Q: The target is the phytase-like domain-containing protein from an unclassified Marivita, possibly a single domain of it.

Target sequence: MSLLSTPTAAEPIILDGRKYTPVENGSALGLPQKTGYLSIIDVEAIELLFVIQIFEVSDPERTDSVPEQITEMTHDPTQNRLVLATSEGKRFALDLQGLSVSKLAP

Starting binder: MELDVDPAFRIVARRRRREDRDRIEFDIESPDGFRWRLYAVRDDGEPWPFALLRLAPSTPVPAELQERLLALARALRALVLRADQ

The two are predicted to dock like this:
């Protein structure tokens, strides 16, 4: 009996005409994980451009009933990246130019 | 008319799902060796935008390659929508 709610996904960020928002249900998009993805949307065209995996959910069917979620996002304009934090305290960066993902120290 | 696939990419798989919505997926291999998945969804009234999913952890994708990927995705979307009649 788990009444634990899914951690609240981070609010979207809009930068240079693109909206960056955590994917709430990757299974609805046919993806192998429910969480851990970030969508990138062209705001004017209302067009989903990319879905980027930020982290791997290594055993989604196994242990905790609540999957890890992206719960905070901040823009780092100095390095042109988004810094993302998860419900398990992990931190990642998404480079906005190359769309590459790196893990940061907590 | 047949799709002229940008030689930088190779379509390595196609898949169709018909559960609650008619979905077509393309797996695309890029020159850097990473795989992308394009979703094409048929939706009554207002089709969903197609989305490119990066399937592997990655080096940065050059902007030129990103533009070519988006162009391929739009071409594949057009192909799917025409087949929908």
């Amino acid at each position: 009996m788990s009444l634990l709610s899914t951690p609240t996904a981070a609010e979207p960020i809009i930068l240079d005409g693109r909206k960056y928002t955590p994917v709430e249900n990757g299974s609805a998009l046919g993806l192998p994980q429910k969480t851990g993805y970030l969508s990138i949307i062209d705001v004017e065209a209302i067009e989903l451009l990319f879905v980027i995996q930020i982290f791997e959910v290594s055993d989604p069917e196994r242990t905790d009933s609540v999957p890890e979620q992206i719960t905070e996002m901040t823009h780092d304009p100095t390095q042109n990246r988004l810094v993302l934090a998860t419900s398990e305290g992990k931190r990642f960066a998404l480079d906005l130019q190359g769309l590459s993902v790196s893990k940061l120290a907590p | 008319m047949e799709l002229d696939v940008d030689p930088a990419f190779r379509i390595v798989a196609r898949r169709r799902r018909r559960e609650d919505r008619d979905r077509i997926e393309f797996d695309i291999e890029s020159p850097d060796g990473f795989r992308w998945r394009l979703y094409a969804v048929r939706d009554d009234g207002e089709p969903w935008p197609f989305a490119l999913l990066r399937l592997a952890p990655s080096t940065p994708v050059p902007a030129e390659l990103q533009e070519r990927l988006l162009a391929l995705a739009r071409a594949l979307r057009a192909l799917v929508l025409r087949a929908d009649q």

A: All structures and binding effects here are computed, and experiments would be needed to confirm them.

Q: The first step edits the binder with Leu53Ile/Gln66Met. Leu53, on strand 4, rests against target Leu31, Tyr37 and Val51. Gln66, on helix 1, touches target Phe50 and Leu99 and hydrogen-bonds to the Gln97 backbone. What happens?

A: Predicted binding is far weaker, and the binder cannot be placed reliably. Altered branching or the loss of glutamine's amide could be responsible. The starting design remains the lead.

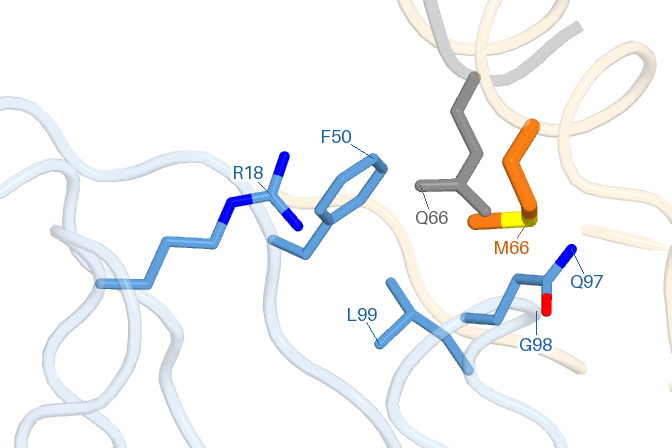
Gln66Met near target Phe50, Gln97 and Leu99, with the old side chain gray, the new one orange and target residues blue. Throughout, dashed lines are the polar contacts of just the one model drawn; the text goes by what most predictions agree on, which may be fewer bonds.

Q: Next is Ala51Val/Leu70Ala. On strand 4, Ala51 meets target Leu48; on helix 1, Leu70 covers target Leu49 and Phe50.

A: This is a poorer predicted binder. The new valine only grazes target Val51, the alanine hardly reaches target Leu49, and binder Trp36 loses target Phe50. Shortening the leucine probably uncovers a hydrophobic patch, though valine may also crowd the strand.

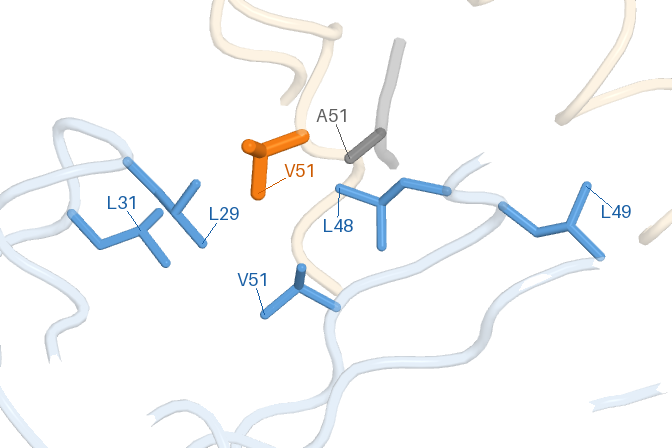
Ala51Val near target Leu48, Leu49 and Val51.

Q: What about Leu53Glu/Ser58Pro? Leu53 lies against target Leu31, Tyr37 and Val51, while loop residue Ser58 brushes target Leu99 and Ser100.

A: The pair is predicted to impair binding severely, leaving no dependable binding mode. A charge among nonpolar side chains is likely costly, and proline could also distort the loop.

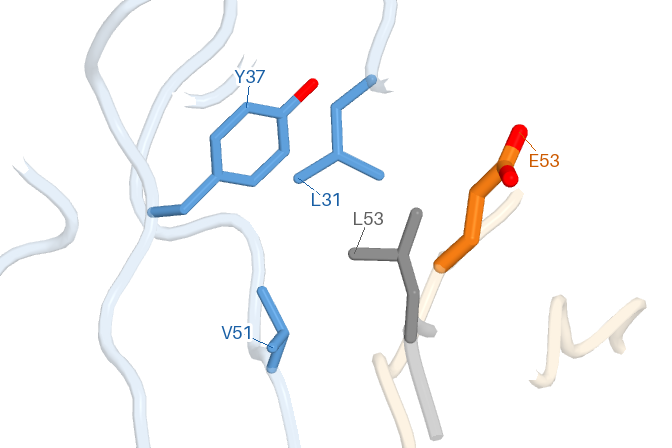
Leu53Glu, laid onto the earlier design's pose, near target Leu31, Tyr37 and Val51.

Q: And Val5Ile/Leu52Arg? Loop residue Val5 has no lasting target contact. Leu52, on strand 4, pairs its backbone with target Leu49 and Val51 and leans on Phe50.

A: It is predicted to bind much more weakly, with no trustworthy placement. Arginine is the likelier cause, since it brings a long, charged side chain to a hydrophobic spot where the strands join.

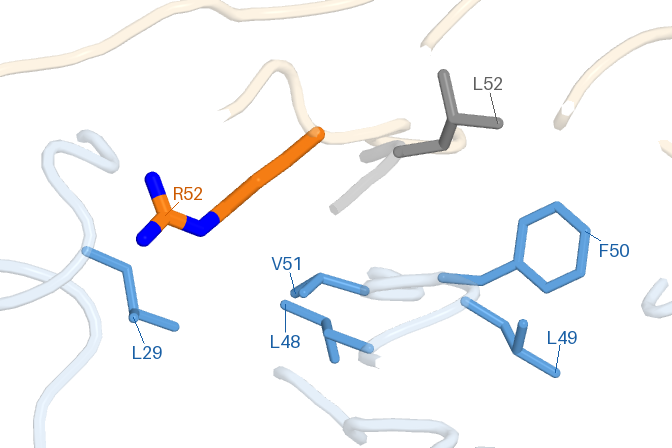
Leu52Arg near target Leu49, Phe50 and Val51.

Q: Then comes Tyr39Lys/Arg54Leu. Tyr39, on strand 3, sits against target Gly30 and Leu31. Arg54, on strand 4, pairs with the target's Val51 backbone and hydrogen-bonds to that of Leu99.

A: Predicted binding weakens. Lys39 keeps tyrosine's neighbors and adds a bond to the target's Gly30 backbone, but Leu54 loses arginine's bonds, which may outweigh that gain.

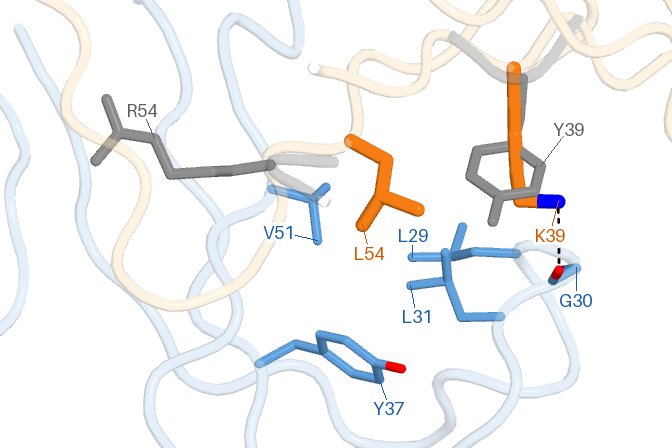
Arg54Leu and Tyr39Lys near target Gly30, Leu31 and Val51, with the old binder laid onto the new pose.

Q: How does Tyr39Asn/Ala73Lys fare? Tyr39 touches target Gly30 and Leu31, and Ala73, on helix 1, has no stable contact.

A: It is a better predicted binder and becomes the current lead. Asn39 hydrogen-bonds to the target's Gly30 backbone and still touches Leu31. Lys73 forms a salt bridge with target Glu47 and bonds to the Leu48 backbone, while binder Pro57 engages target Val101. The added polar contacts plausibly help, but neither edit can be credited alone.

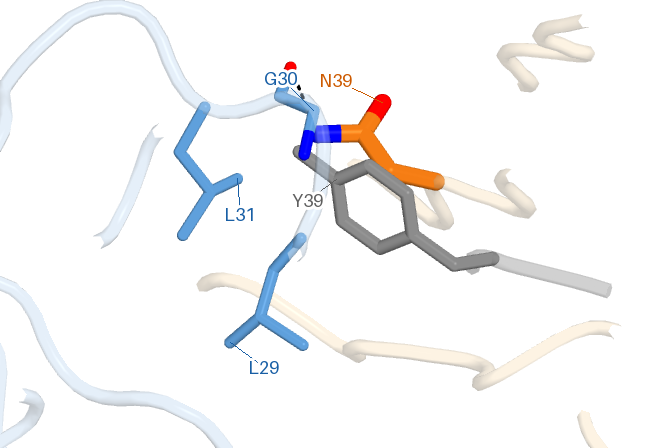
Tyr39Asn near target Leu29, Gly30 and Leu31.

Q: On that lead, what does Arg23Asn/Leu53Phe do? Arg23, on strand 2, skims target Gly30; Leu53 contacts target Leu31, Tyr37 and Val51.

A: Predicted binding is about the same, so the lead stands. Both new residues keep the old contacts, suggesting that this hydrophobic patch has room for an aromatic ring.

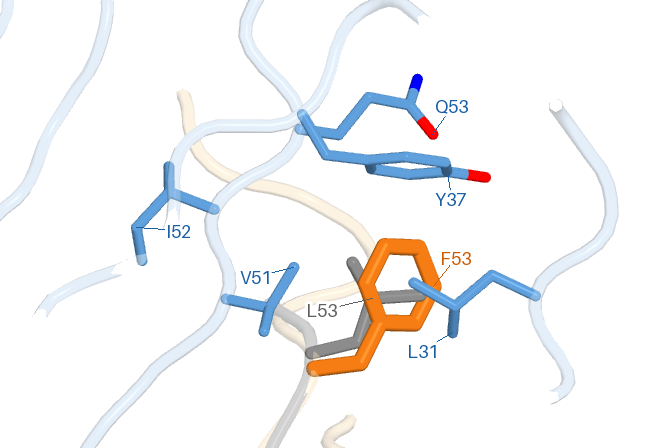
Leu53Phe near target Leu31, Tyr37 and Val51.

Q: Consider Arg21Gly/Leu53Pro. Loop residue Arg21 hydrogen-bonds to the target's Ser27 backbone, and Leu53 occupies that same patch.

A: The variant is predicted to bind more weakly. Gly21 loses the bond, Pro53 only brushes target Leu31 and Gln53, and binder Arg54 stops pairing with target Val51. Proline fits strands poorly and may disturb the neighboring backbone.

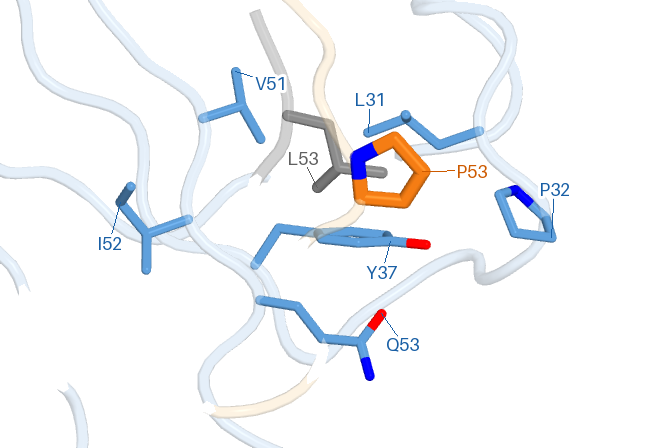
Leu53Pro near target Leu31, Val51 and Gln53.

Q: What of Arg23Trp/Leu53Ser? Again, Arg23 grazes target Gly30, and Leu53 meets target Leu31, Tyr37 and Val51.

A: There is little change in predicted binding, and the lead is kept. Ser53 retains only target Val51, while Trp23 spreads over target Leu29 and Gly30. The tryptophan may compensate, or position 53 may not need bulk.

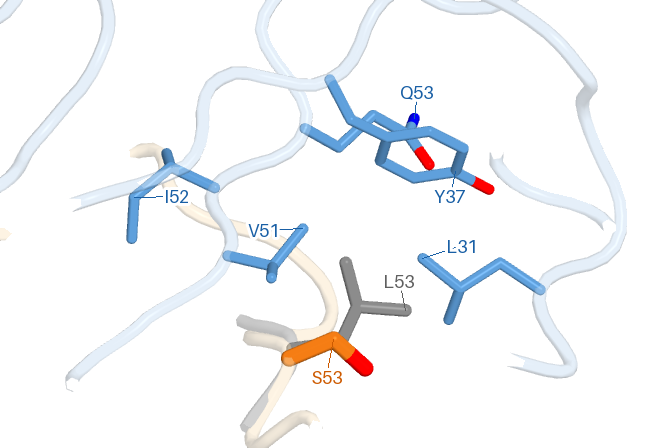
Leu53Ser near target Leu31, Tyr37 and Val51.

Q: The next step is Asn39Ser/Pro57Phe. Asn39 bonds to the target's Gly30 backbone and touches Leu31. Loop residue Pro57 contacts target Ile52 and Val101, with a backbone bond to the latter.

A: These edits are predicted to impair binding. The binder shifts, with Phe57 lying against target Gln53, Ile54 and Phe55, and Ser39 scarcely reaching target Leu29. Binder Trp36 and Leu52 both leave target Phe50, so the large ring may be pulling the interface out of position.

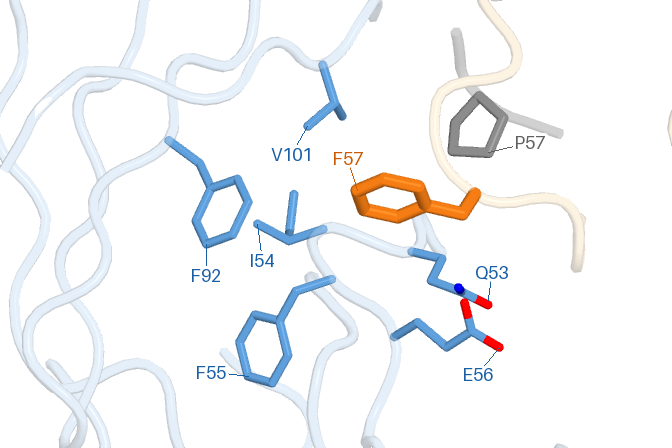
Pro57Phe near target Gln53, Ile54, Phe55 and Val101, with the old binder laid onto the new pose.

Q: And Leu53Met/Lys73Ile? Leu53 rests on target Leu31, Tyr37 and Val51; Lys73 bridges to target Glu47 and bonds to the Leu48 backbone.

A: The result is a far poorer predicted binder. Met53 keeps only target Leu31, and Ile73 has no lasting contact, although binder Arg77 picks up target Glu47. Weakening the strand and helix contacts together may explain the drop.

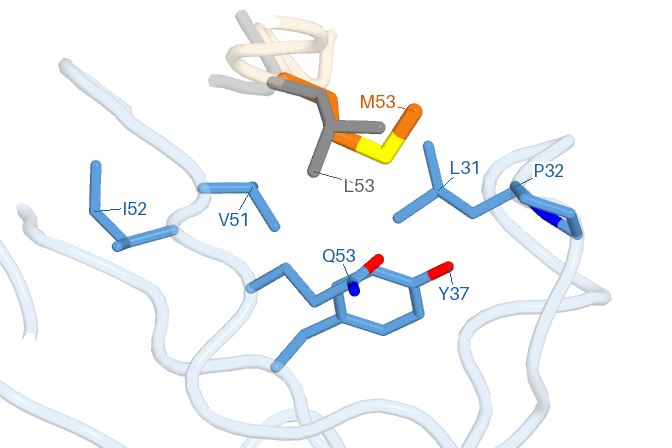
Leu53Met near target Leu31, Tyr37 and Val51.

Q: What happens with Pro49Gln/Leu69Val? Binder Pro49, on strand 4, lightly touches target Leu29, and Leu69, on helix 1, makes no steady contact.

A: It is predicted to bind far more tightly and becomes the current lead, retaining Asn39 and Lys73. Gln49 settles against target Leu29 and Val69 against target Phe50, though binder Pro57 loses target Val101 and Arg54 its pairing with target Val51. Removing proline may relax the strand, and the smaller valine may seat the helix better; their shares cannot be separated.

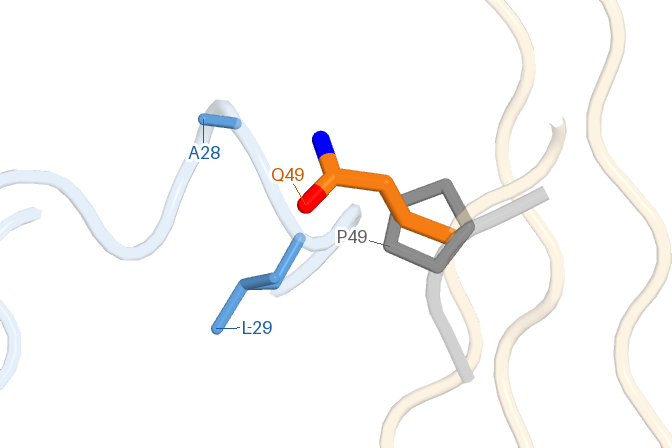
Pro49Gln near target Ala28 and Leu29.

Q: From there, how does Leu52Ile/Lys73Gln do? Leu52 touches target Phe50 and pairs with the Val51 backbone; Lys73 engages target Glu47 and Leu48.

A: Predicted binding is much weaker. Ile52 keeps leucine's contacts, but Gln73 trades lysine's for a bond to the target's Leu49 backbone, and binder Val69 loses target Phe50. Isoleucine's branching may upset the fit around that ring, with the lost charge possibly contributing.

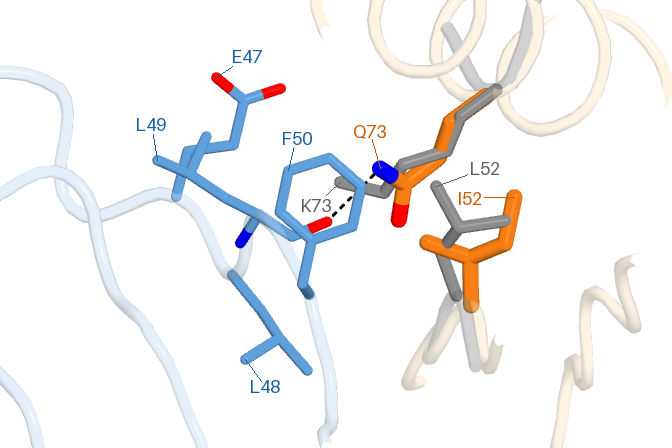
Leu52Ile and Lys73Gln near target Glu47, Leu48, Leu49 and Phe50.

Q: Next comes Val61Ile/Gln66Asn. Loop residue Val61 makes a backbone bond with target Gly98. Gln66 touches target Phe50 and Leu99 and bonds to the Gln97 backbone.

A: Predicted binding holds roughly steady, and the lead stays. Ile61 preserves the backbone bond, while the shorter Asn66 keeps only target Phe50. Binder Arg54 and Pro57 regain backbone bonds to the target, perhaps offsetting the loss.

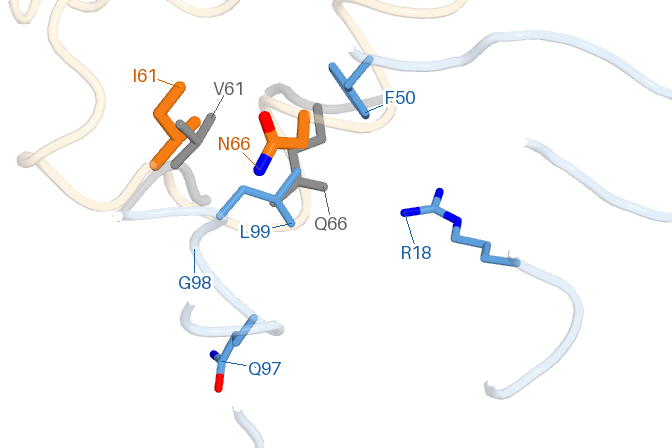
Gln66Asn and Val61Ile near target Phe50, Gln97, Gly98 and Leu99.

Q: What about Gln66Glu/Arg74Met? Gln66 contacts target Phe50, Gln97 and Leu99, and Arg74, on helix 1, forms a salt bridge with target Glu47.

A: Together they are predicted to impair binding greatly. Glu66 stays on target Phe50 and gains a salt bridge with Arg18, but Met74 only skims target Glu47. The new bridge apparently cannot make up for the lost one, or a charge beside Phe50 is itself costly.

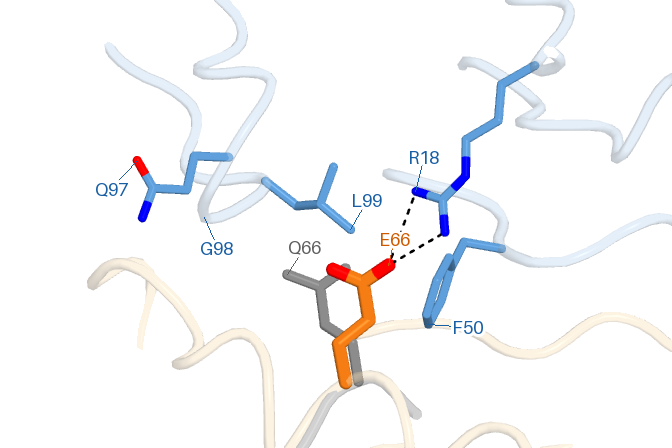
Gln66Glu near target Arg18, Phe50 and Gln97.

Q: And Leu70Tyr/Arg77Lys, both on helix 1? Leu70 covers target Leu49 and Phe50, and Arg77 bridges to target Glu47.

A: This is a much poorer predicted binder. Tyr70 touches target Leu49 and hydrogen-bonds to Glu47 but leaves Phe50. Neither Lys77 nor Lys73 holds a bridge to target Glu47, so the bulky tyrosine may be intruding on the charged cluster.

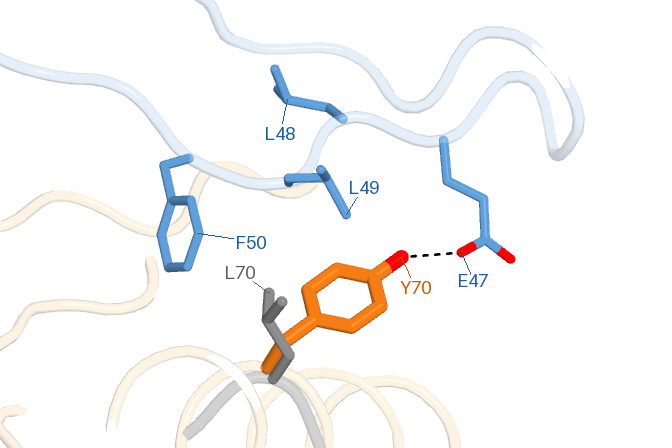
Leu70Tyr near target Glu47, Leu49 and Phe50.

Q: How about Gln49Phe/Arg74Lys? Binder Gln49 lies against target Leu29, and Arg74 bridges to target Glu47.

A: The pair is predicted to bind more weakly. Phe49 reaches both Leu29 and Leu48 of the target, but Lys74 makes no lasting contact. Charge alone may be insufficient here, as lysine lacks arginine's reach and broad hydrogen-bonding group.

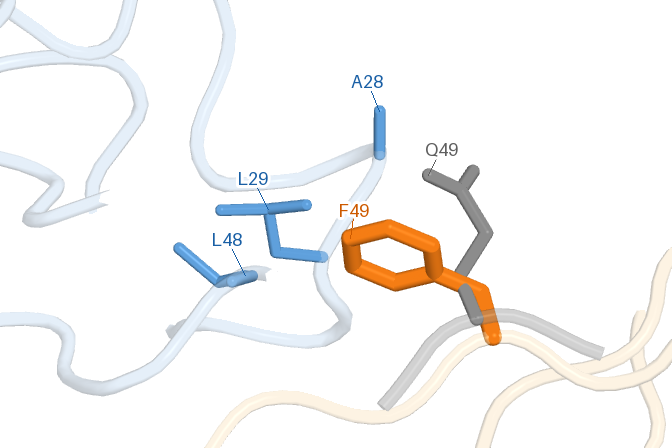
Gln49Phe near target Ala28, Leu29 and Leu48.

Q: What does Arg21Asn/Leu52Val do? Arg21 bonds to the target's Ser27 backbone; Leu52 touches target Phe50 and pairs with Val51.

A: It is predicted to impair binding. Asn21 merely brushes target Ser27. Val52 keeps leucine's contacts, yet binder Val69 loses target Phe50, as it does with Ile52. Branching near the backbone may be unwelcome here, though the lost hydrogen bond could also matter.

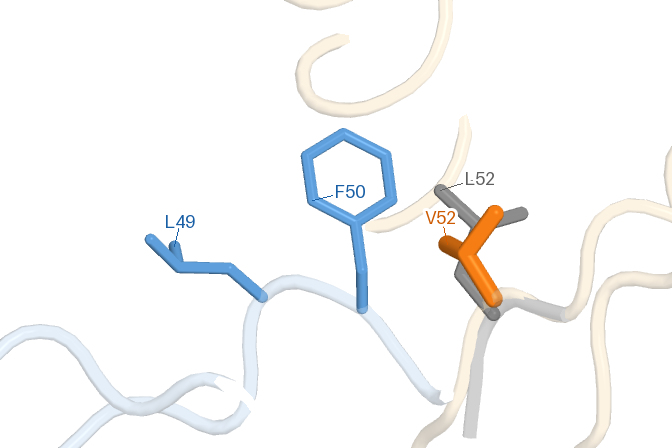
Leu52Val near target Leu49 and Phe50.

Q: And Asn39Ser/Lys73Ala? Asn39 bonds to the target's Gly30 backbone, while Lys73 engages target Glu47 and Leu48.

A: Predicted binding is essentially unchanged, and the lead stands. Ser39 bonds to the target's Leu29 backbone instead, and Ala73 makes no stable contact. Binder Arg74 and Arg77 may satisfy target Glu47 well enough, so lysine's absence alone seems not to explain the drops with Ile73 and Gln73.

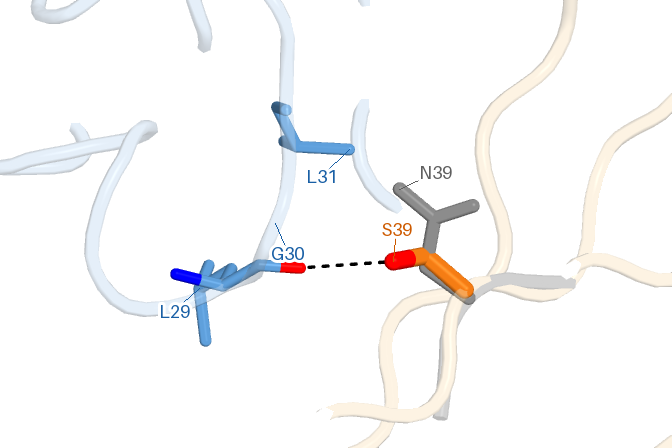
Asn39Ser near target Leu29, Gly30 and Leu31.

Q: Which design is best overall?

A: The current lead, carrying Tyr39Asn/Pro49Gln/Leu69Val/Ala73Lys, is a far better predicted binder than the start, and its interface is modelled with confidence.

Final sequence: MELDVDPAFRIVARRRRREDRDRIEFDIESPDGFRWRLNAVRDDGEPWQFALLRLAPSTPVPAELQERVLALKRALRALVLRADQ

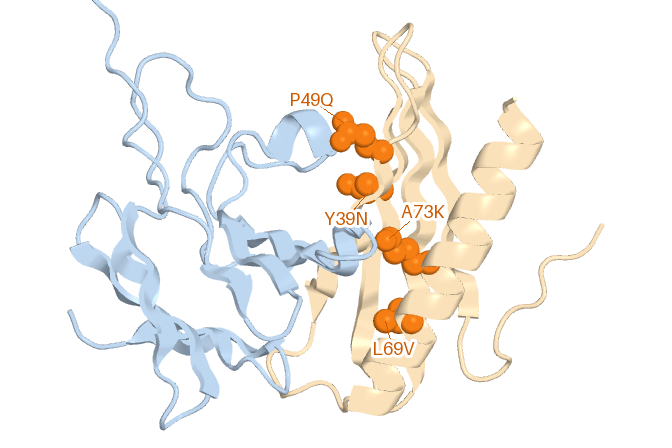
The final complex, with the target pale blue, the binder pale orange and side chains that differ from the start as orange spheres.

Q: What does this target want from a binder?

A: The predictions favor strand pairing with target Val51 and a close fit around target Phe50, supplied by binder Trp36, Leu52, Gln66, Val69 and Leu70. Leucine fares best at binder positions 52 and 70, and a neutral amide suits 66. Target Glu47 draws positive side chains from the helix, particularly Arg74 and Arg77, while Lys73 appears dispensable.

Along the target's stretch from Ser27 to Gly30, the predictions favor backbone hydrogen bonds from binder Arg21 and a small polar residue at 39, with Gln49 against target Leu29. Binder Arg54 and Val61 hold the target's backbone at Leu99 and Gly98.

Designs fare worse with arginine, isoleucine or valine at binder position 52, glutamate or proline at 53, a bulky ring at 57 or 70, or Arg74 replaced. Position 53 accepts phenylalanine and serine, yet variants with isoleucine or methionine do poorly, which size and polarity do not explain. Because every edit comes paired with another, these preferences remain inferences.